# Design review of a nanobody against a type I restriction enzyme R protein N-terminal domain

The surface this nanobody covers is made up of a loop near the target's N-terminus, one side of a helix and part of a nearby strand. The target is a Bacteroidota protein containing a type I restriction enzyme R protein N-terminal domain, and the binder is a VHH of 125 residues.

Target sequence: MTTDFPPLNLPDATLQTRTGPSGKPEVLCLARKKWVALEPEEWVRQHVLAFLSESLGYPLGCMAVEHRLTLNGMPRRADVVCFTADQTPRLLVECKAPNVALSQDAVNQAARYNLVLKVPALLVTNGMQHAAYEVDPGGVSRPLQALPPCP

Starting binder sequence: QVQLVESGGGLVQAGGSLRLSCAASGFTSSIGAMAWFRRAPGKEREFVAAILVGLGTTYYADSVKGRFTISRDHAKNTVSLQMNSLRPEDTAVYYCAAALKPSGKYYRASAYAYWGQGTRVTVSA

The two are predicted to dock like this:
Amino acid sequence: MTTDFPPLNLPDATLQTRTGPSGKPEVLCLARKKWVALEPEEWVRQHVLAFLSESLGYPLGCMAVEHRLTLNGMPRRADVVCFTADQTPRLLVECKAPNVALSQDAVNQAARYNLVLKVPALLVTNGMQHAAYEVDPGGVSRPLQALPPCP
Amino acid sequence: QVQLVESGGGLVQAGGSLRLSCAASGFTSSIGAMAWFRRAPGKEREFVAAILVGLGTTYYADSVKGRFTISRDHAKNTVSLQMNSLRPEDTAVYYCAAALKPSGKYYRASAYAYWGQGTRVTVSA
């Protein structure tokens, strides 16, 4: 099962892929446990989920993909929220396709979702470049050199 | 020509410290991971520490956790190993290794395609 996606700046992930009913490729989501469309952003997301679980210890069963929230009275969905086993939210992740440059808009969107979620760490990534931030209880963010492992 | 060049080895008394450096040159692609391995006299090469370049994540062998710190100078493709509280058992030739792509099997020598010549560290009792 080889795809045409570029090699990522993430460890390889063991992913299941198939040709879906429409003839388009699908991947079995590690967190949602269901087949989803295999698009460039999804390829990044699945590699990030694998890395967070295998390298940093965030439980796959405690990852919420397309996590629903309400911001300023409007329904929104955060890309990925990682919880510890005690259900404390620890990390918000926003994934982009590999050819999409990481922008201030993507960082600002993660920060807006964090007004509701209040996680101590954020990651914005396109699978090639990664921008991590620590957020203190007062909402001030600082760049991180590395994501913290799951406590 | 792709090269990894270690420096900073030497003789030190137990309890002392050393800092090793590894400079990477000649790479046409970005390096994804760098690591330190060591070979003690009469023993097989063993994993010491690794760093994923883009993510900054670090890994350590149990025998060195809390005593050694791997770090990277982003601007120069240089990785360092700060070795504190050295013990005679740390005596070895230390090798720098690099991979273009990070691997989940970071502790395996086979994950790394590029290797330095090594620098000798001797820790006297």

All structures and binding effects described here are computed predictions, and experiments might show something different. Residues are numbered sequentially along each chain, with no antibody numbering scheme applied.

In the starting design, CDR2 lies against the target's helix and strand, while CDR3 meets the loop from target L8 to D12. Each mutant is made from the current lead and compared with it, beginning with the starting design.

Mutant 1. L55Y replaces a CDR2 leucine that rests against target L10, F51 and H130. Following this substitution, the target is expected to be bound far more weakly than by the current lead. The mutant cannot be placed reliably on the target, so its contacts are unknown. Tyrosine may be too long and rigid for the space among these three side chains.

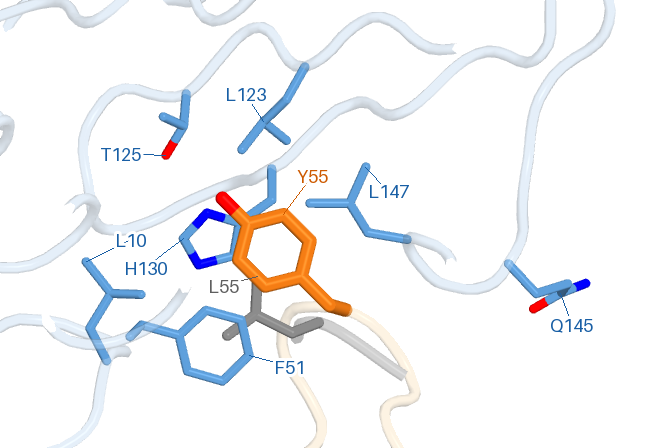
L55Y laid onto the earlier design's pose near target L10, F51 and H130, with the old side chain gray, the new one orange and target residues blue. Dashes in these pictures mark polar contacts in a single prediction; a bond that most other predictions lack is treated as absent in the text.

Mutant 2. P102N changes the CDR3 proline that lies along target N9, L10 and P11. The predicted interface is far worse than that of the current lead. No dependable binding arrangement emerges. Proline offers a compact nonpolar ring and restrains its own backbone, and a flexible, polar asparagine probably gives up both advantages.

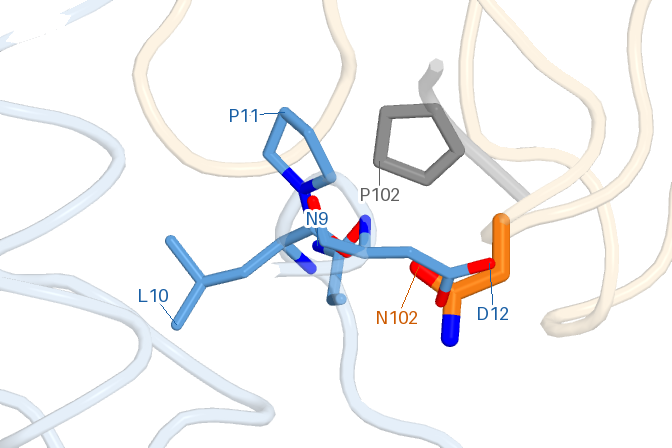
P102N laid onto the earlier design's pose, beside target N9, L10, P11 and D12.

Mutant 3. Y59R exchanges a CDR2 tyrosine that both leans on and hydrogen-bonds to S55 in the target's helix. Compared with the current lead, it is predicted to reduce affinity sharply. The modelled complex is too uncertain to show what arginine touches. Since arginine can also donate hydrogen bonds, the loss suggests that the shape of the ring or the placement of its hydroxyl matters.

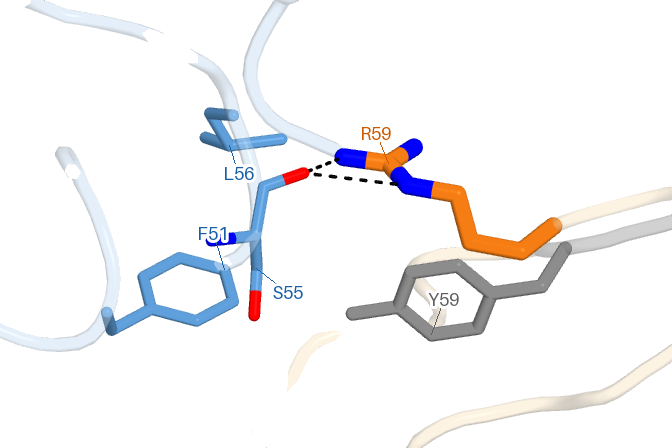
Y59R with target F51, S55 and L56.

Mutant 4. L52Y alters a CDR2 leucine in contact with target F51. With tyrosine in place, the modelled binder appears roughly to match the current lead. The ring keeps the F51 contact and also reaches target P11, so there seems to be room for a larger side chain but little benefit from it. The lead retains L52.

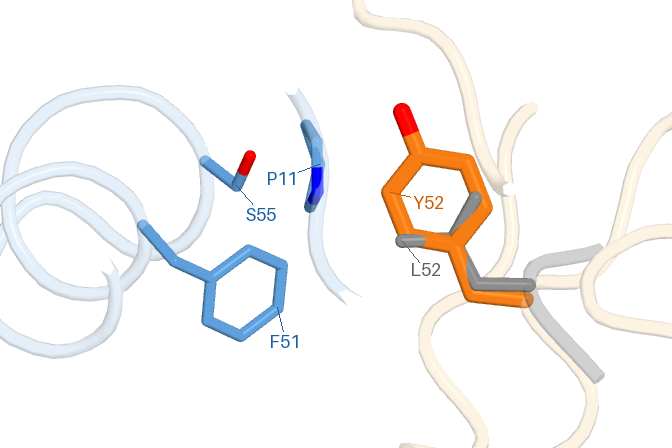
L52Y with target P11, F51 and S55.

Mutant 5. T57R replaces a CDR2 threonine that only grazes target F51, L56 and A146. Versus the current lead, the mutant is predicted to bind far worse. Its position on the target is unresolved. The neighbouring target residues are nonpolar, and a long, charged side chain plausibly fits poorly among them, even though threonine makes little contact.

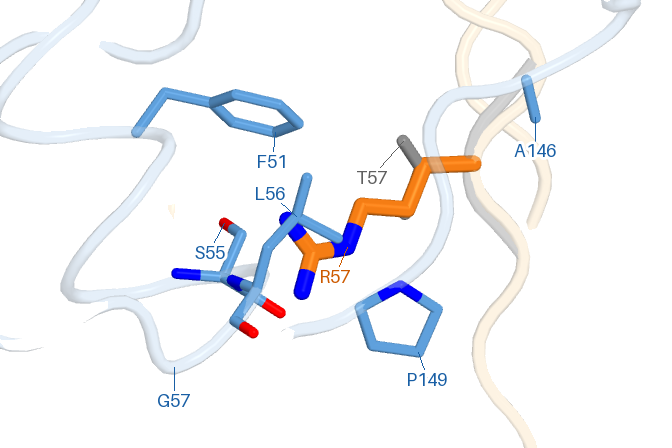
T57R laid onto the earlier design's pose, near target F51, L56 and A146.

Mutant 6. K101R changes a CDR3 lysine that hydrogen-bonds to the backbone of target L8 and L10 and forms a salt bridge with target D12. After this substitution, the target is expected to be bound more tightly than by the current lead. Arginine lies against target P7 and makes none of the lysine's polar contacts. Its flat guanidinium group may suit the proline ring, but the contacts alone do not explain the gain. K101R is carried forward.

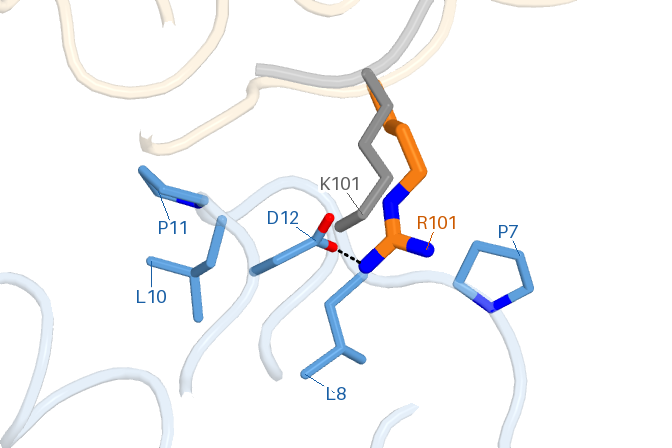
K101R with target P7, L8, L10 and D12.

Mutant 7. R101V puts valine in place of that arginine, which rests on target P7. The computed interface is much poorer than the current lead's. No trustworthy placement of the binder is found. Valine is short, branched and uncharged, and probably cannot reach the target loop as lysine and arginine do.

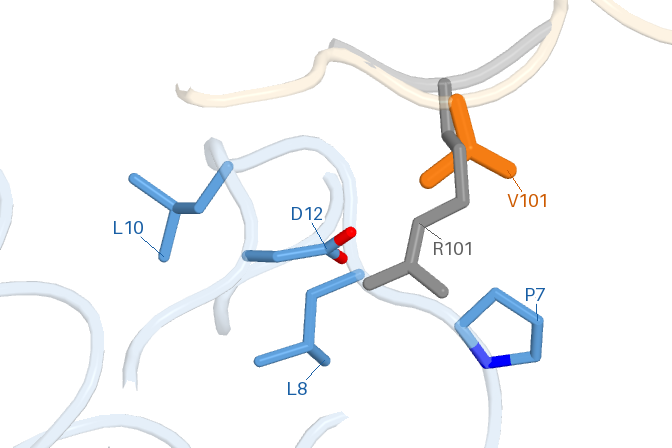
R101V laid onto the earlier design's pose, near target P7, L8, L10 and D12.

Mutant 8. P102R substitutes arginine for the CDR3 proline that contacts target N9, L10 and P11. Relative to the current lead, it is predicted to lower affinity greatly. The new contacts cannot be assigned with confidence. A positive charge near target D12 apparently does not make up for the missing ring, and the asparagine result also points to a need for proline's shape or stiffness.

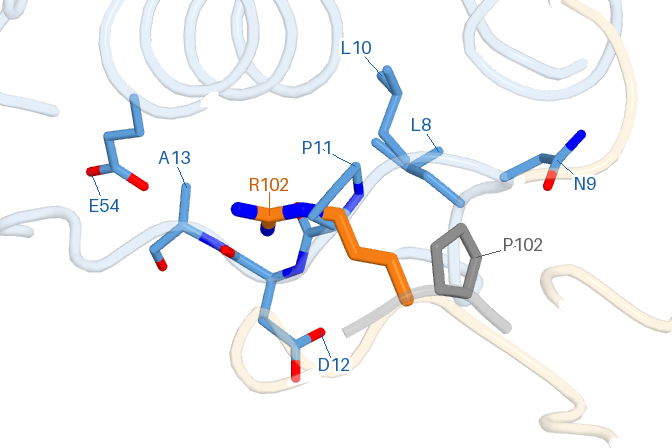
P102R laid onto the earlier design's pose, with target L8 through A13 and E54.

Mutant 9. R101S trades the CDR3 arginine touching target P7 for a small polar residue. With serine there, the modelled binder falls far short of the current lead. It has no well-defined position on the target. Serine and valine differ in polarity yet fare alike, which suggests that the loss comes from missing length, missing charge or both.

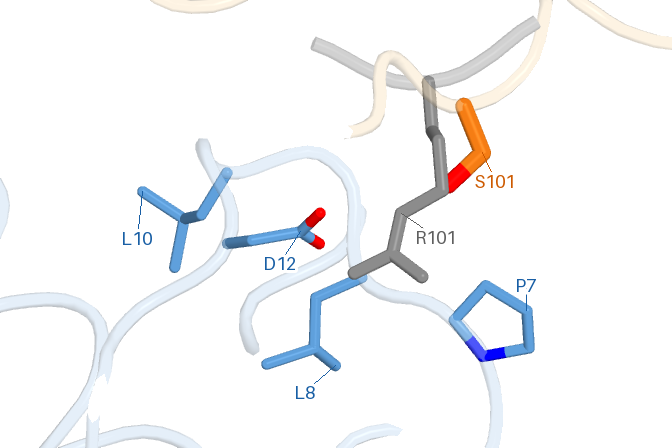
R101S laid onto the earlier design's pose, near target P7, L8, L10 and D12.

Mutant 10. G54D adds a side chain at a CDR2 glycine that makes only glancing contact with target N9 and H130. Against the current lead, the mutant is predicted to bind better. Aspartate forms a hydrogen bond to target N9. A carboxylate is a good acceptor for an amide donor, and the gain likely comes from turning a loose approach into a specific contact. G54D joins K101R in the lead.

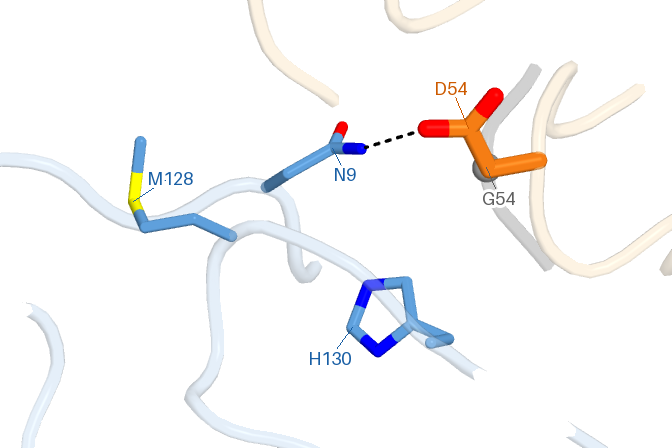
G54D with target N9, M128 and H130.

Mutant 11. G104S replaces a CDR3 glycine whose backbone hydrogen-bonds to target D12. Following the substitution, the target is expected to be held more strongly than by the current lead. Serine keeps the backbone bond and adds a side-chain hydrogen bond to the same aspartate. Its small hydroxyl probably reaches the carboxylate without displacing the loop. The lead now carries G54D, K101R and G104S.

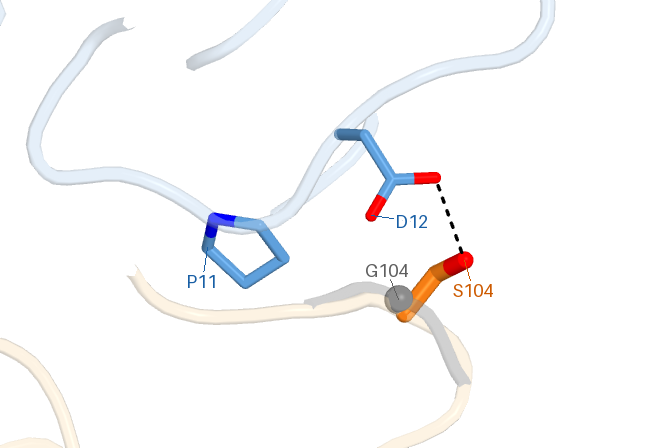
G104S with target P11 and D12.

Mutant 12. S103Y enlarges a CDR3 serine that lightly brushes target P11 and D12. The predicted interface is worse than that of the current lead. Tyrosine sits against target D12, where a bulky ring may crowd the carboxylate or screen it from water. Closer contact does not help in this case, and S103 stays.

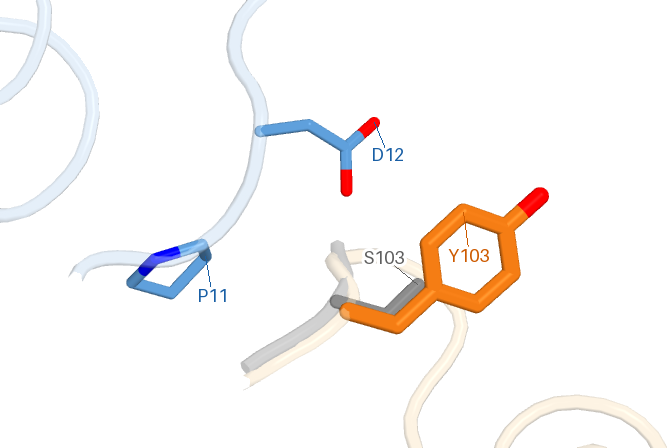
S103Y with target P11 and D12.

Mutant 13. P102I places isoleucine where the binder's proline meets target N9, L10 and P11. Compared with the current lead, it is predicted to weaken binding severely. The complex is too uncertain for its contacts to be read. Polar, charged and nonpolar replacements all fare badly, so hydrophobicity alone seems unable to stand in for proline's geometry.

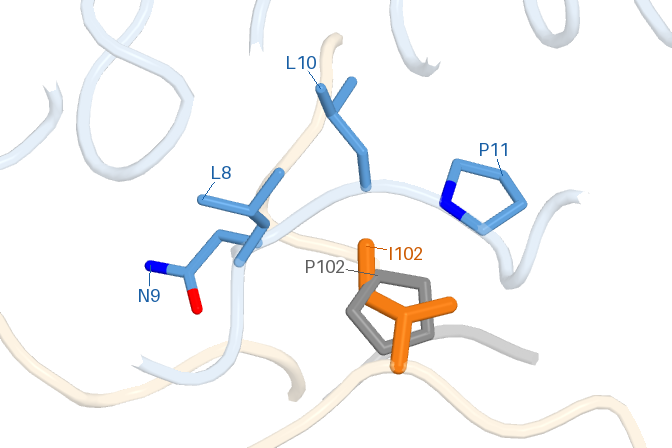
P102I with target L8, N9, L10 and P11.

Mutant 14. R101L swaps the CDR3 arginine lying on target P7 for leucine. With this substitution, the modelled binder appears to underperform the current lead by a wide margin. No reliable bound arrangement is obtained. Leucine might be expected to serve if nonpolar contact with P7 were enough, so this result, with those for valine and serine, suggests a need for a long, basic side chain.

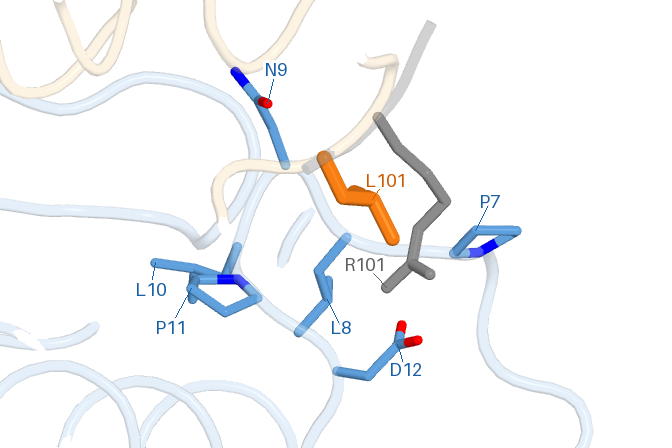
R101L with the target loop from P7 to D12.

Mutant 15. L55R changes the CDR2 leucine that, in the current lead, touches target F51 and H130. Versus that lead, the mutant is predicted to bind far more weakly. Where it would sit on the target is unclear. Burying a charge in this largely nonpolar spot is probably costly, and arginine, like tyrosine, may simply be too large.

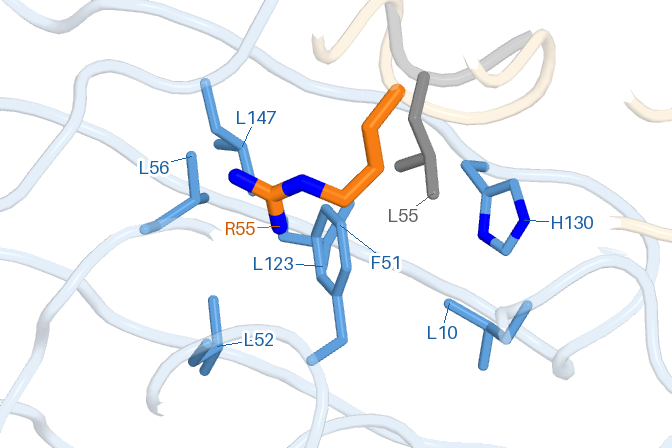
L55R laid onto the earlier design's pose, near target L10, F51, L123, H130 and L147.

Mutant 16. S104D replaces the CDR3 serine that hydrogen-bonds to target D12 through both backbone and side chain. After this substitution, the target is expected to be bound far less well than by the current lead. The new aspartate sits close to target D12, and the hydrogen bonds from this position are gone. Their loss and the repulsion between like charges are the likely causes. Binder R101 gains a salt bridge to target D12, but this does not compensate, and the lead keeps S104.

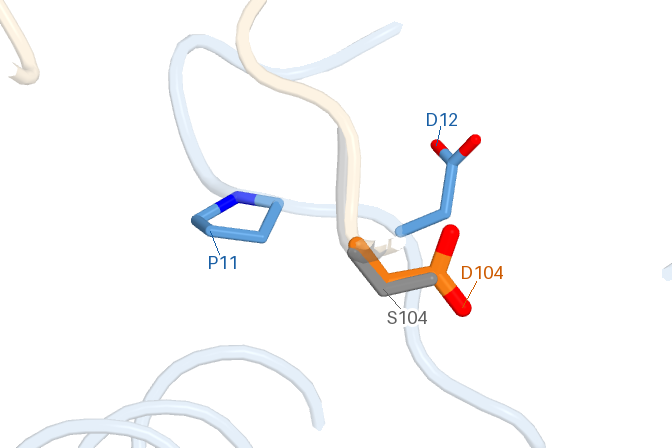
S104D with target P11 and D12.

The best design overall is mutant 11, which combines G54D, K101R and G104S. It is predicted to bind far better than the starting design, and its interface is modelled with confidence.

Final binder sequence: QVQLVESGGGLVQAGGSLRLSCAASGFTSSIGAMAWFRRAPGKEREFVAAILVDLGTTYYADSVKGRFTISRDHAKNTVSLQMNSLRPEDTAVYYCAAALRPSSKYYRASAYAYWGQGTRVTVSA

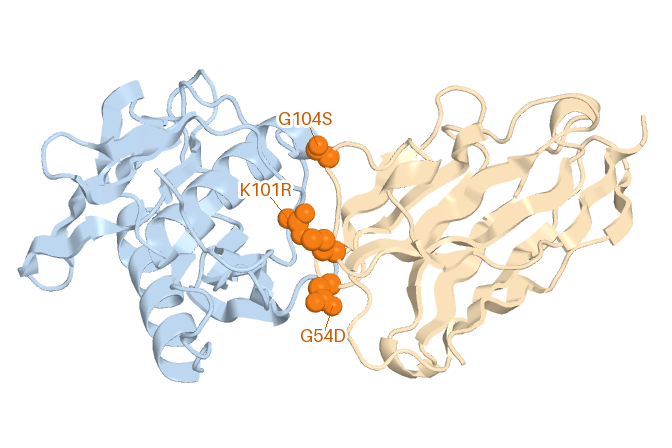
The whole final complex, with the target pale blue, the binder pale orange and the side chains changed by G54D, K101R and G104S as orange spheres.

On the target's helix and strand, the predictions favor modestly sized, mostly nonpolar CDR2 side chains gathered around target F51. Binder L55 contacts target F51 and H130 and tolerates neither tyrosine nor arginine, whereas binder position 52 accepts leucine or tyrosine. Binder T57 rests on target F51 in the final model and binder Y59 bonds to target S55, and arginine is disfavored at both. Framework R72 also hydrogen-bonds to the backbone of target Q145, though no mutant tests its importance.

Along the target's N-terminal loop, the predictions favor a long, basic residue at binder position 101, with arginine ahead of lysine, followed by proline at 102. They also favor small polar partners for the loop's polar residues: aspartate at binder position 54 for target N9, and serine at binder position 104 for target D12. They argue against shorter, uncharged residues at 101, loss of the proline at 102, a bulky ring at 103 and a negative charge at 104, next to target D12.